Design review of a minibinder against a Thiothrix Appr-1-p processing domain

The target is an Appr-1-p processing domain-containing protein from Thiothrix, and the sequence used may be a single domain of it.

Target sequence: MIEYRKEGSIFESGAQALVNPVNTVGVMGKGLALEFKNRFFDNFLAYKSACDNSKLKAGDVFVFGNNPLILNAATKGHWRNPSDLRDVEMCLFNIRYEIYDRNISRIAIPALGCGLGGLIWSDVKSMIERILGEVPIPILVFEPI

Starting binder, 63 residues: DDDFSEEDIELLSRYSFEEVIRLAYDYGLGSYLEFFLESNGNDDYLSRRQKRKILKLILHEEQ

Computed backbone of the complex, before any changes:
Amino acid sequence: MIEYRKEGSIFESGAQALVNPVNTVGVMGKGLALEFKNRFFDNFLAYKSACDNSKLKAGDVFVFGNNPLILNAATKGHWRNPSDLRDVEMCLFNIRYEIYDRNISRIAIPALGCGLGGLIWSDVKSMIERILGEVPIPILVFEPI
Amino acid sequence: DDDFSEEDIELLSRYSFEEVIRLAYDYGLGSYLEFFLESNGNDDYLSRRQKRKILKLILHEEQ
């Protein structure tokens, strides 16, 4: 049950889990990822450690914290490279897995790969609907600005 | 990482590799499965973690 948001902050969504789009080199330097770093510094430290130990690959999801849970979704590898729709697809399958495995009751997801990643929103939206459309929980999807 | 519960161990023992492949395609998880196989060098192998991910998606949809 997907509900789209054209405005508002993912951090004010009230969701149990928040998806944070990241790279695999351990930098949350711009945009939404920088906001996650500023609000959840322990999450950044754990994410950076995972990257430094080569434990996070493009397509992977790294989960940290509690209330909220933070799902750090690696939508691209090196920050110089654009996002690949295949990596977003794998992130979405891994997000669905985490919803089921952790019994997540409500999740907020940004427009993965669309900002600095360069993907077209209509492609990402279609993929979100295909992979998450039948998941039986509230899924808040924040459209690109 | 290697923290499988007794329930997980029982689940993993219940399904053969071939059954997991067939179920993944039947449940629309073919691209997810193929991603894992490619990352493993296409040797007809899924790690226990990869197998669990696929099975959890399938069995939750059955409920």
């Amino acid at each position: 049950m997907i509900e789209y948001r054209k405005e508002g902050s993912i951090f004010e969504s009230g969701a149990q889990a928040l998806v944070n789009p990241v790279n695999t080199v351990g930098v949350m330097g711009k945009g939404l990822a920088l906001e996650f770093k500023n609000r959840f510094f322990d999450n950044f430290l754990a994410y950076k450690s995972a990257c430094d130990n080569s434990k996070l690959k493009a397509g992977d999801v790294f989960v940290f914290g509690n209330n909220p849970l933070i799902l750090n979704a690696a939508t691209k590898g090196h920050w110089r490279n654009p996002s690949d729709l295949r990596d977003v697809e794998m992130c979405l399958f891994n997000i669905r897995y985490e919803i089921y495995d952790r019994n997540i009751s409500r999740i907020a997801i940004p427009a993965l790969g669309c900002g600095l990643g360069g993907l077209i929103w209509s492609d990402v939206k279609s993929m979100i609907e295909r992979i998450l459309g039948e998941v039986p929980i509230p899924i808040l999807v924040f459209e690109p600005i | 990482d290697d923290d499988f519960s007794e329930e997980d161990i029982e689940l993993l023992s219940r399904y053969s590799f071939e059954e997991v492949i067939r179920l993944a395609y039947d449940y629309g998880l073919g691209s997810y499965l193929e991603f894992f196989l490619e990352s493993n060098g296409n040797d007809d192998y899924l790690s226990r973690r990869q197998k669990r991910k696929i099975l959890k998606l399938i069995l939750h949809e059955e409920q």

The site is a helical face of the target running from Arg86 to Asp101, with neighboring loop and strand residues. The binder meets it with its third and fourth helices. Each mutant is compared with the parent, the best design at that point. All structures and binding outcomes are computational predictions, and none has been measured experimentally.

The first mutant is p.Ser31His, in helix 3, where the serine hydrogen-bonds to target Glu89. It scores level with the parent and is not adopted. Histidine keeps the hydrogen bond and also rests against Glu89, suggesting that the polar contact matters more than side-chain size.

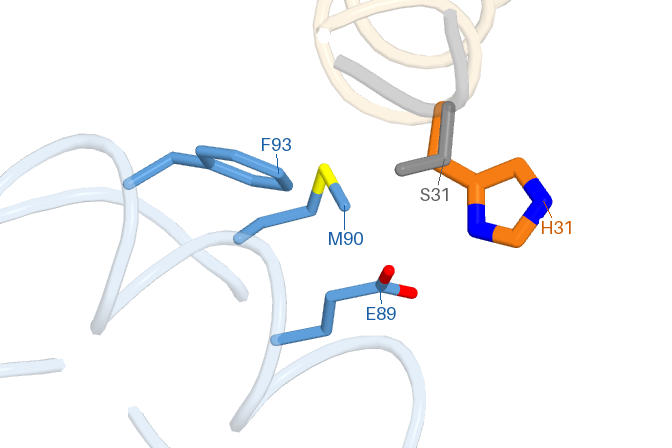
The p.Ser31His replacement beside target Glu89, Met90 and Phe93, with the old side chain gray, the new one orange and target residues blue. In every panel, a dashed line is a polar contact in that particular model; the discussion ignores those that don't recur across predictions.

One turn along, p.Phe35Glu replaces a ring that lies against target Met90. The modelled interface deteriorates. Glutamate still reaches Met90, but a charged carboxylate is probably a poor substitute for an aromatic surface beside a nonpolar methionine.

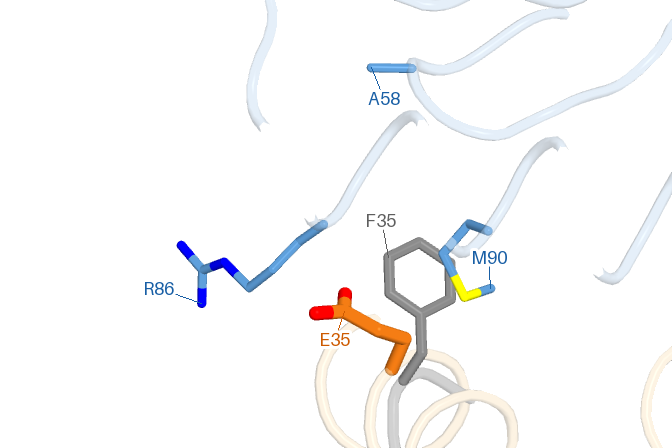
The p.Phe35Glu replacement with target Ala58, Arg86 and Met90.

The next mutant combines p.Glu38Gln and p.Lys53Val. Glu38, in helix 3, forms a salt bridge with target Arg86, while Lys53, in helix 4, hydrogen-bonds to target Asn94 and lies along Tyr97. The pair scores far below the parent, and the model cannot place the binder reliably. Glutamine lacks the charge and valine lacks both reach and a donor group, but this mutant alone cannot separate their effects.

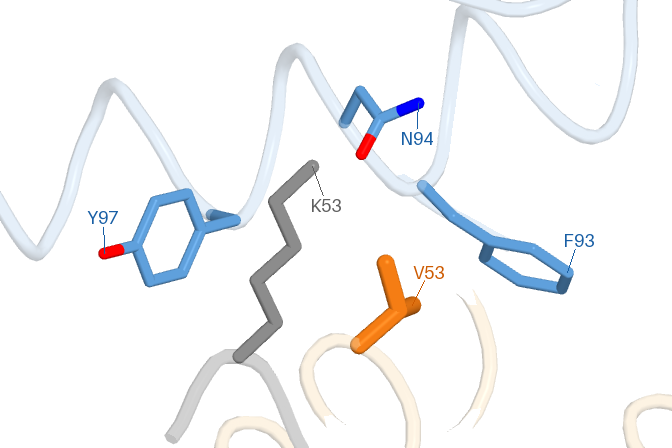
The p.Lys53Val replacement with target Phe93, Asn94 and Tyr97.

In p.Tyr32Phe with p.Arg52Lys, both helices change. Tyr32 sits against target Phe93 and Asn94 and hydrogen-bonds to the latter; Arg52 hydrogen-bonds to target Tyr97 and pairs with Asp101. The combination is predicted to improve binding and becomes the parent. Phe32 keeps the packing without the hydrogen bond, and Lys52 keeps the polar contacts while settling against Tyr97. Closer nonpolar packing may explain the gain, though neither replacement can be credited alone. Binder Asp8 also comes near target Asp101, a potentially repulsive approach.

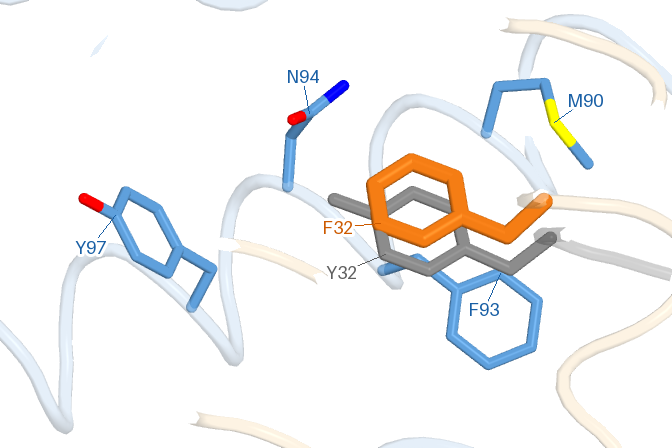
The p.Tyr32Phe replacement with target Met90, Phe93, Asn94 and Tyr97.

On this parent, p.Phe32Met exchanges the ring against target Phe93 and Asn94, and p.Gln63Arg changes the terminal loop residue, which has no consistent target contact. The result is computed to be strongly unfavorable. Met32 leaves Asn94 and touches Met90 and Phe93. Binder Phe36 now meets Met90, while Phe35 loses a contact with target Gly59 and Lys52 stops packing against Tyr97. Arg63 stays uninvolved, so loss of the ring is the likelier, though unproven, cause.

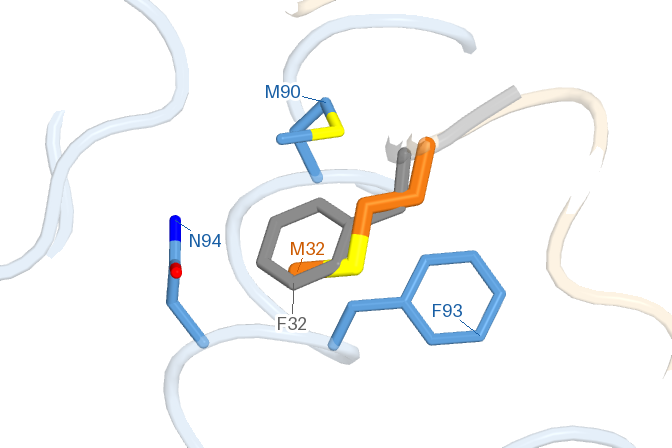
The p.Phe32Met replacement with target Met90, Phe93 and Asn94.

Helix 4 receives p.Lys53Leu and p.Glu61Arg together. Lys53 contacts target Asn94 and Tyr97, and Glu61 forms a salt bridge with target Arg96. The modelled interface deteriorates sharply, leaving no dependable binding geometry. Leucine cannot hydrogen-bond to Asn94, and the new arginine would face another positive charge; either could be responsible.

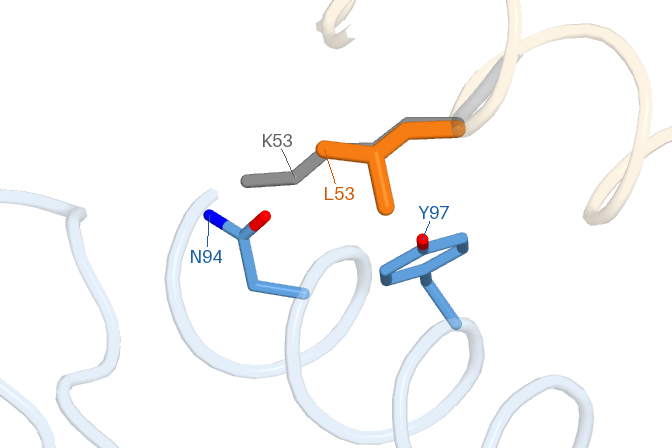
The p.Lys53Leu replacement, overlaid on the parent's pose, with target Asn94 and Tyr97.

The pair p.Phe32Pro and p.Phe35Val alters neighboring rings in helix 3, the first against target Phe93 and Asn94, the second against Gly59 and Met90. This mutant scores far below the parent, with its position on the target uncertain. Much nonpolar surface is removed, and proline, lacking a backbone NH, may also distort the helix.

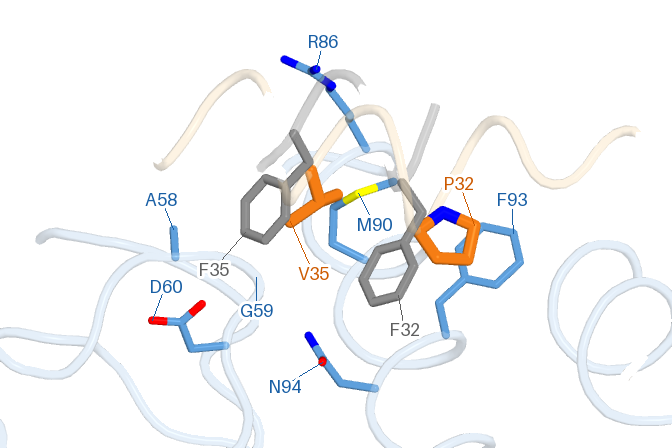
The p.Phe32Pro and p.Phe35Val replacements, overlaid on the parent's pose, with target Ala58, Gly59, Asp60, Arg86, Met90, Phe93 and Asn94.

Binder Leu57, in helix 4, nestles among target Arg96, Tyr97 and Tyr100. Replacing it through p.Leu57Pro is predicted to impair binding severely, and no convincing complex emerges. Proline probably both underfills this space and disrupts the helix that carries the nearby contacts.

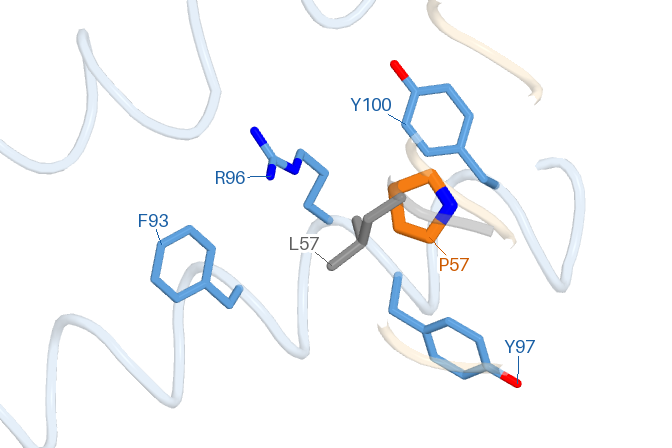
The p.Leu57Pro replacement with target Phe93, Arg96, Tyr97 and Tyr100.

At the same position, p.Leu57Phe offers an aromatic ring to target Arg96, Tyr97 and Tyr100. It too scores far below the parent and cannot be placed with confidence. Since phenylalanine is hydrophobic and compatible with a helix, the likely problem is fit: this space seems to suit leucine's size and shape.

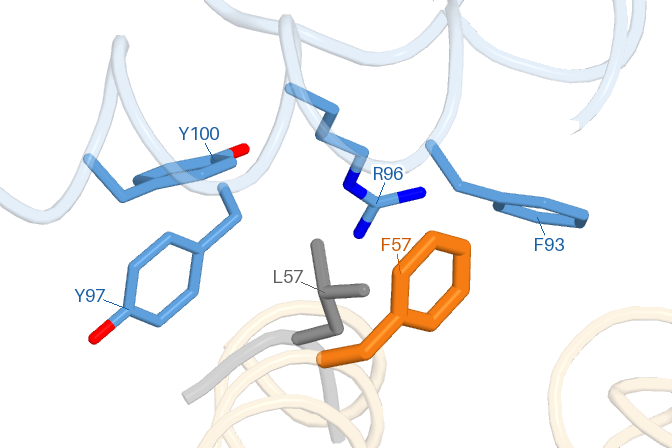
The p.Leu57Phe replacement with target Phe93, Arg96, Tyr97 and Tyr100.

Another mutant joins p.Glu34Arg with p.His60Glu. Glu34, in helix 3, only grazes target Arg86, and binder His60, in helix 4, leans on target Tyr100. The changes are computed to be highly unfavorable, and the binding mode is unresolved. Arg34 might repel Arg86, while glutamate has no ring to set against Tyr100; their shares are unknown.

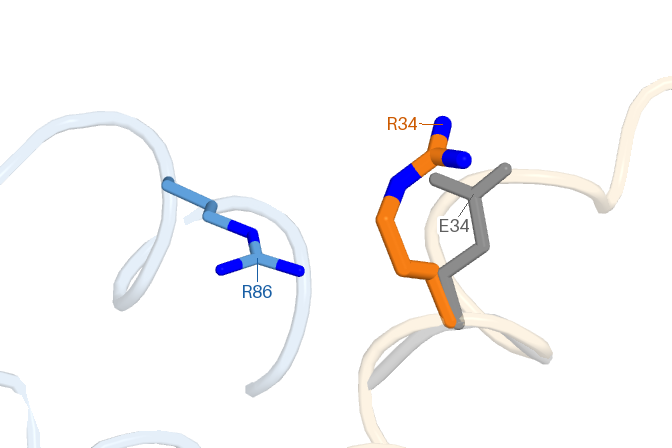
The p.Glu34Arg replacement, overlaid on the parent's pose, with target Arg86.

Early in helix 3, p.Leu29Ile and p.Ser31Val change the residues that respectively touch target Phe93 and hydrogen-bond to Glu89. The modelled interface deteriorates greatly, with no trustworthy placement of the binder. Valine cannot keep the hydrogen bond, and both new side chains are beta-branched, which may crowd the helix. Neither effect is isolated.

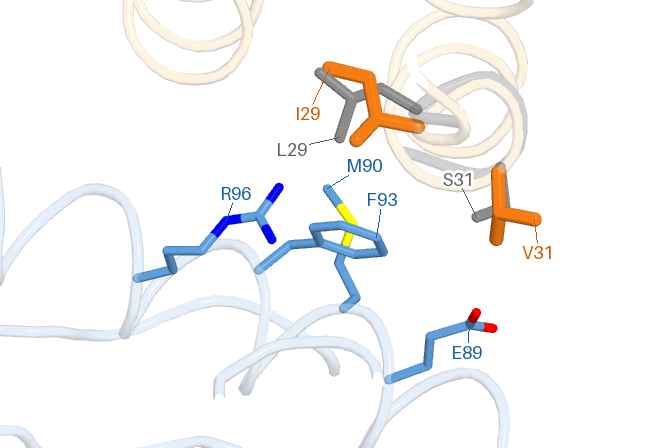
The p.Leu29Ile and p.Ser31Val replacements with target Glu89, Met90, Phe93 and Arg96.

Now p.Glu38Gln is made alone, at the residue that pairs with target Arg86. Predicted binding is essentially unchanged, and the parent stays. Gln38 makes no lasting target contact, so the salt bridge appears dispensable. This points to p.Lys53Val as the main liability in the earlier pair, although that mutant had a different parent.

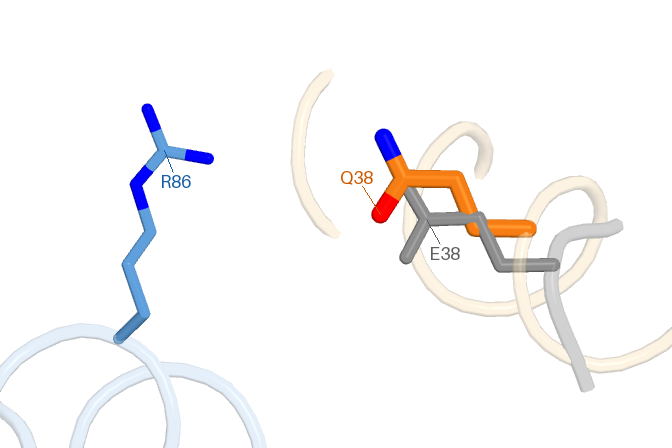
The p.Glu38Gln replacement with target Arg86.

With p.Phe32Leu, an aliphatic side chain takes the place of the ring against target Phe93 and Asn94. It scores far below the parent, and the model finds no reliable arrangement. This single replacement suggests that hydrophobicity is insufficient here and a flat aromatic face is needed, consistent with the methionine and proline mutants.

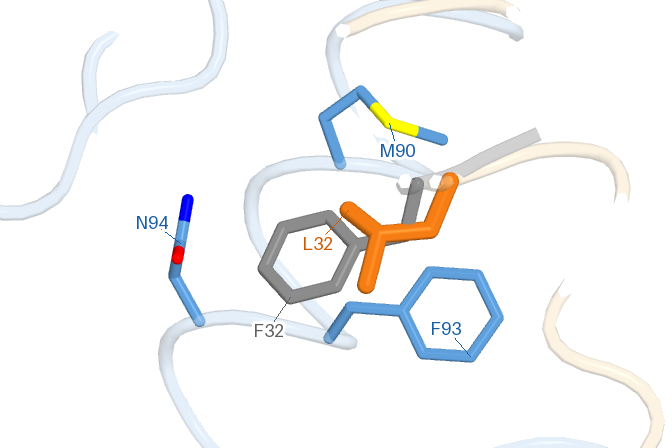
The p.Phe32Leu replacement with target Met90, Phe93 and Asn94.

Next come p.Ser31Gly and p.Phe35Tyr, where serine bonds to target Glu89 and phenylalanine covers Gly59 and Met90. Together they are predicted to impair binding. Gly31 merely brushes Arg86 and Met90. Tyr35 retains the packing and adds hydrogen bonds to target Lys57, Asp60 and Asn94, and to the backbone of Gly59 and Asp60. Losing the Glu89 bond or loosening the helix with glycine may outweigh these additions, but tyrosine's own effect is unknown.

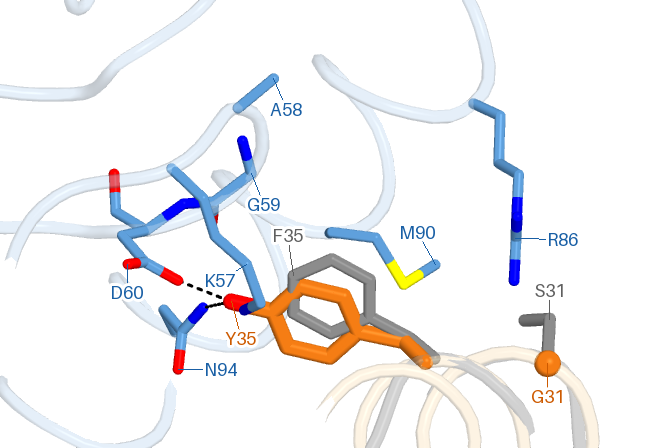
The p.Ser31Gly and p.Phe35Tyr replacements with target Lys57, Ala58, Gly59, Asp60, Arg86, Met90 and Asn94.

The single replacement p.Ser31Met puts a long nonpolar side chain where the hydroxyl meets target Glu89. The modelled interface deteriorates. Methionine makes only glancing contact with Glu89 and Met90, which apparently does not repay the lost hydrogen bond.

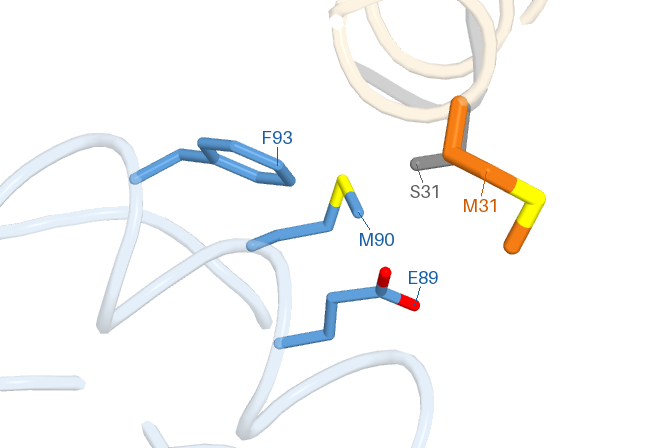
The p.Ser31Met replacement with target Glu89, Met90 and Phe93.

In p.Phe35Trp, the ring against target Gly59 and Met90 is enlarged. This mutant scores above the parent and takes its place. Tryptophan keeps those contacts and extends to target Lys57 and Asp60. The broad indole probably covers more of the surface left open beside glycine, which has no side chain.

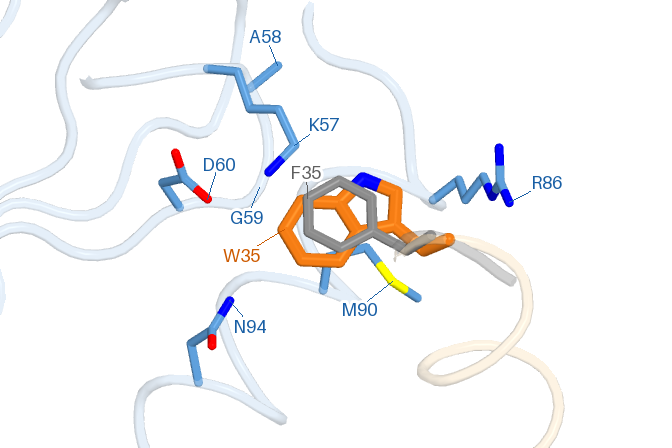
The p.Phe35Trp replacement with target Lys57, Ala58, Gly59, Asp60, Arg86, Met90 and Asn94.

On the tryptophan parent, p.Ser31Ala removes the hydroxyl that bonds to target Glu89. The change is computed to be unfavorable. Alanine scarcely reaches Glu89 and Met90; elsewhere, binder Ser39 gains a hydrogen bond to target Lys57 and binder Lys56 loses its packing against Asp101. Alanine is small and favors helices, so the missing Glu89 bond is the likeliest explanation, in keeping with histidine being tolerated.

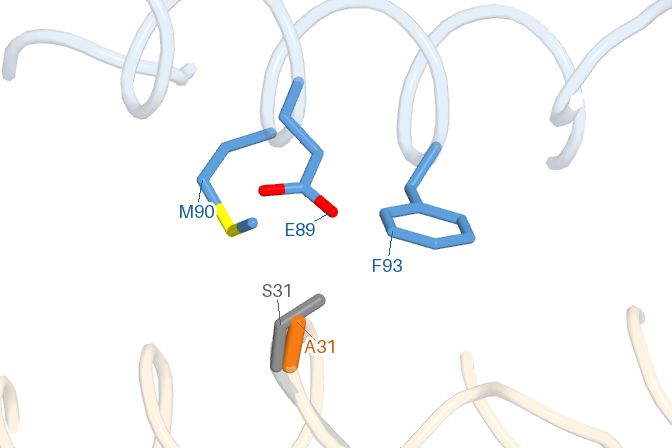
The p.Ser31Ala replacement with target Glu89, Met90 and Phe93.

The best design carries p.Tyr32Phe, p.Phe35Trp and p.Arg52Lys. It scores far above the starting binder, and its interface is predicted with confidence.

Final binder: DDDFSEEDIELLSRYSFEEVIRLAYDYGLGSFLEWFLESNGNDDYLSRRQKKKILKLILHEEQ

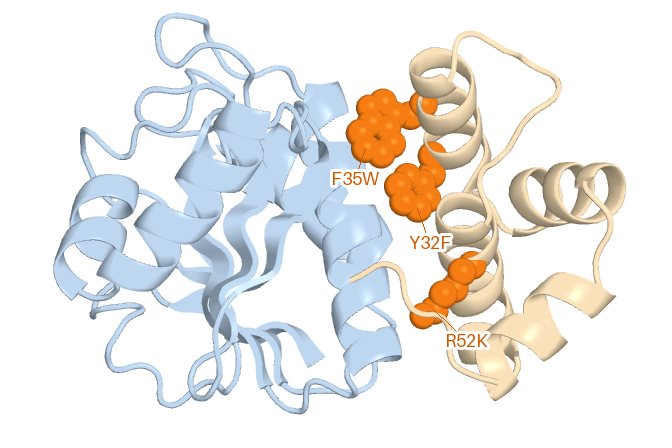
The final complex, with the target pale blue, the binder pale orange and the side chains that differ from the start as orange spheres.

The predictions favor aromatic packing from helix 3: phenylalanine at binder position 32 against target Phe93 and Asn94, and tryptophan at 35 spanning target Met90, Lys57, Gly59 and Asp60. Position 31 does best with a hydrogen-bond donor for target Glu89, either serine or histidine. In helix 4, they favor leucine at 57 among target Arg96, Tyr97 and Tyr100, and, on evidence from paired replacements, lysines at 52 and 53 along Tyr97, reaching Asp101 and Asn94 respectively.

Binder Leu29, Glu34, His60 and Glu61 are sensible to retain, though none is tested alone, whereas the charge at 38 appears optional. The predictions argue against aliphatic side chains at 32, glutamate at 35, nonpolar residues at 31 and probably 53, and proline or phenylalanine at 57.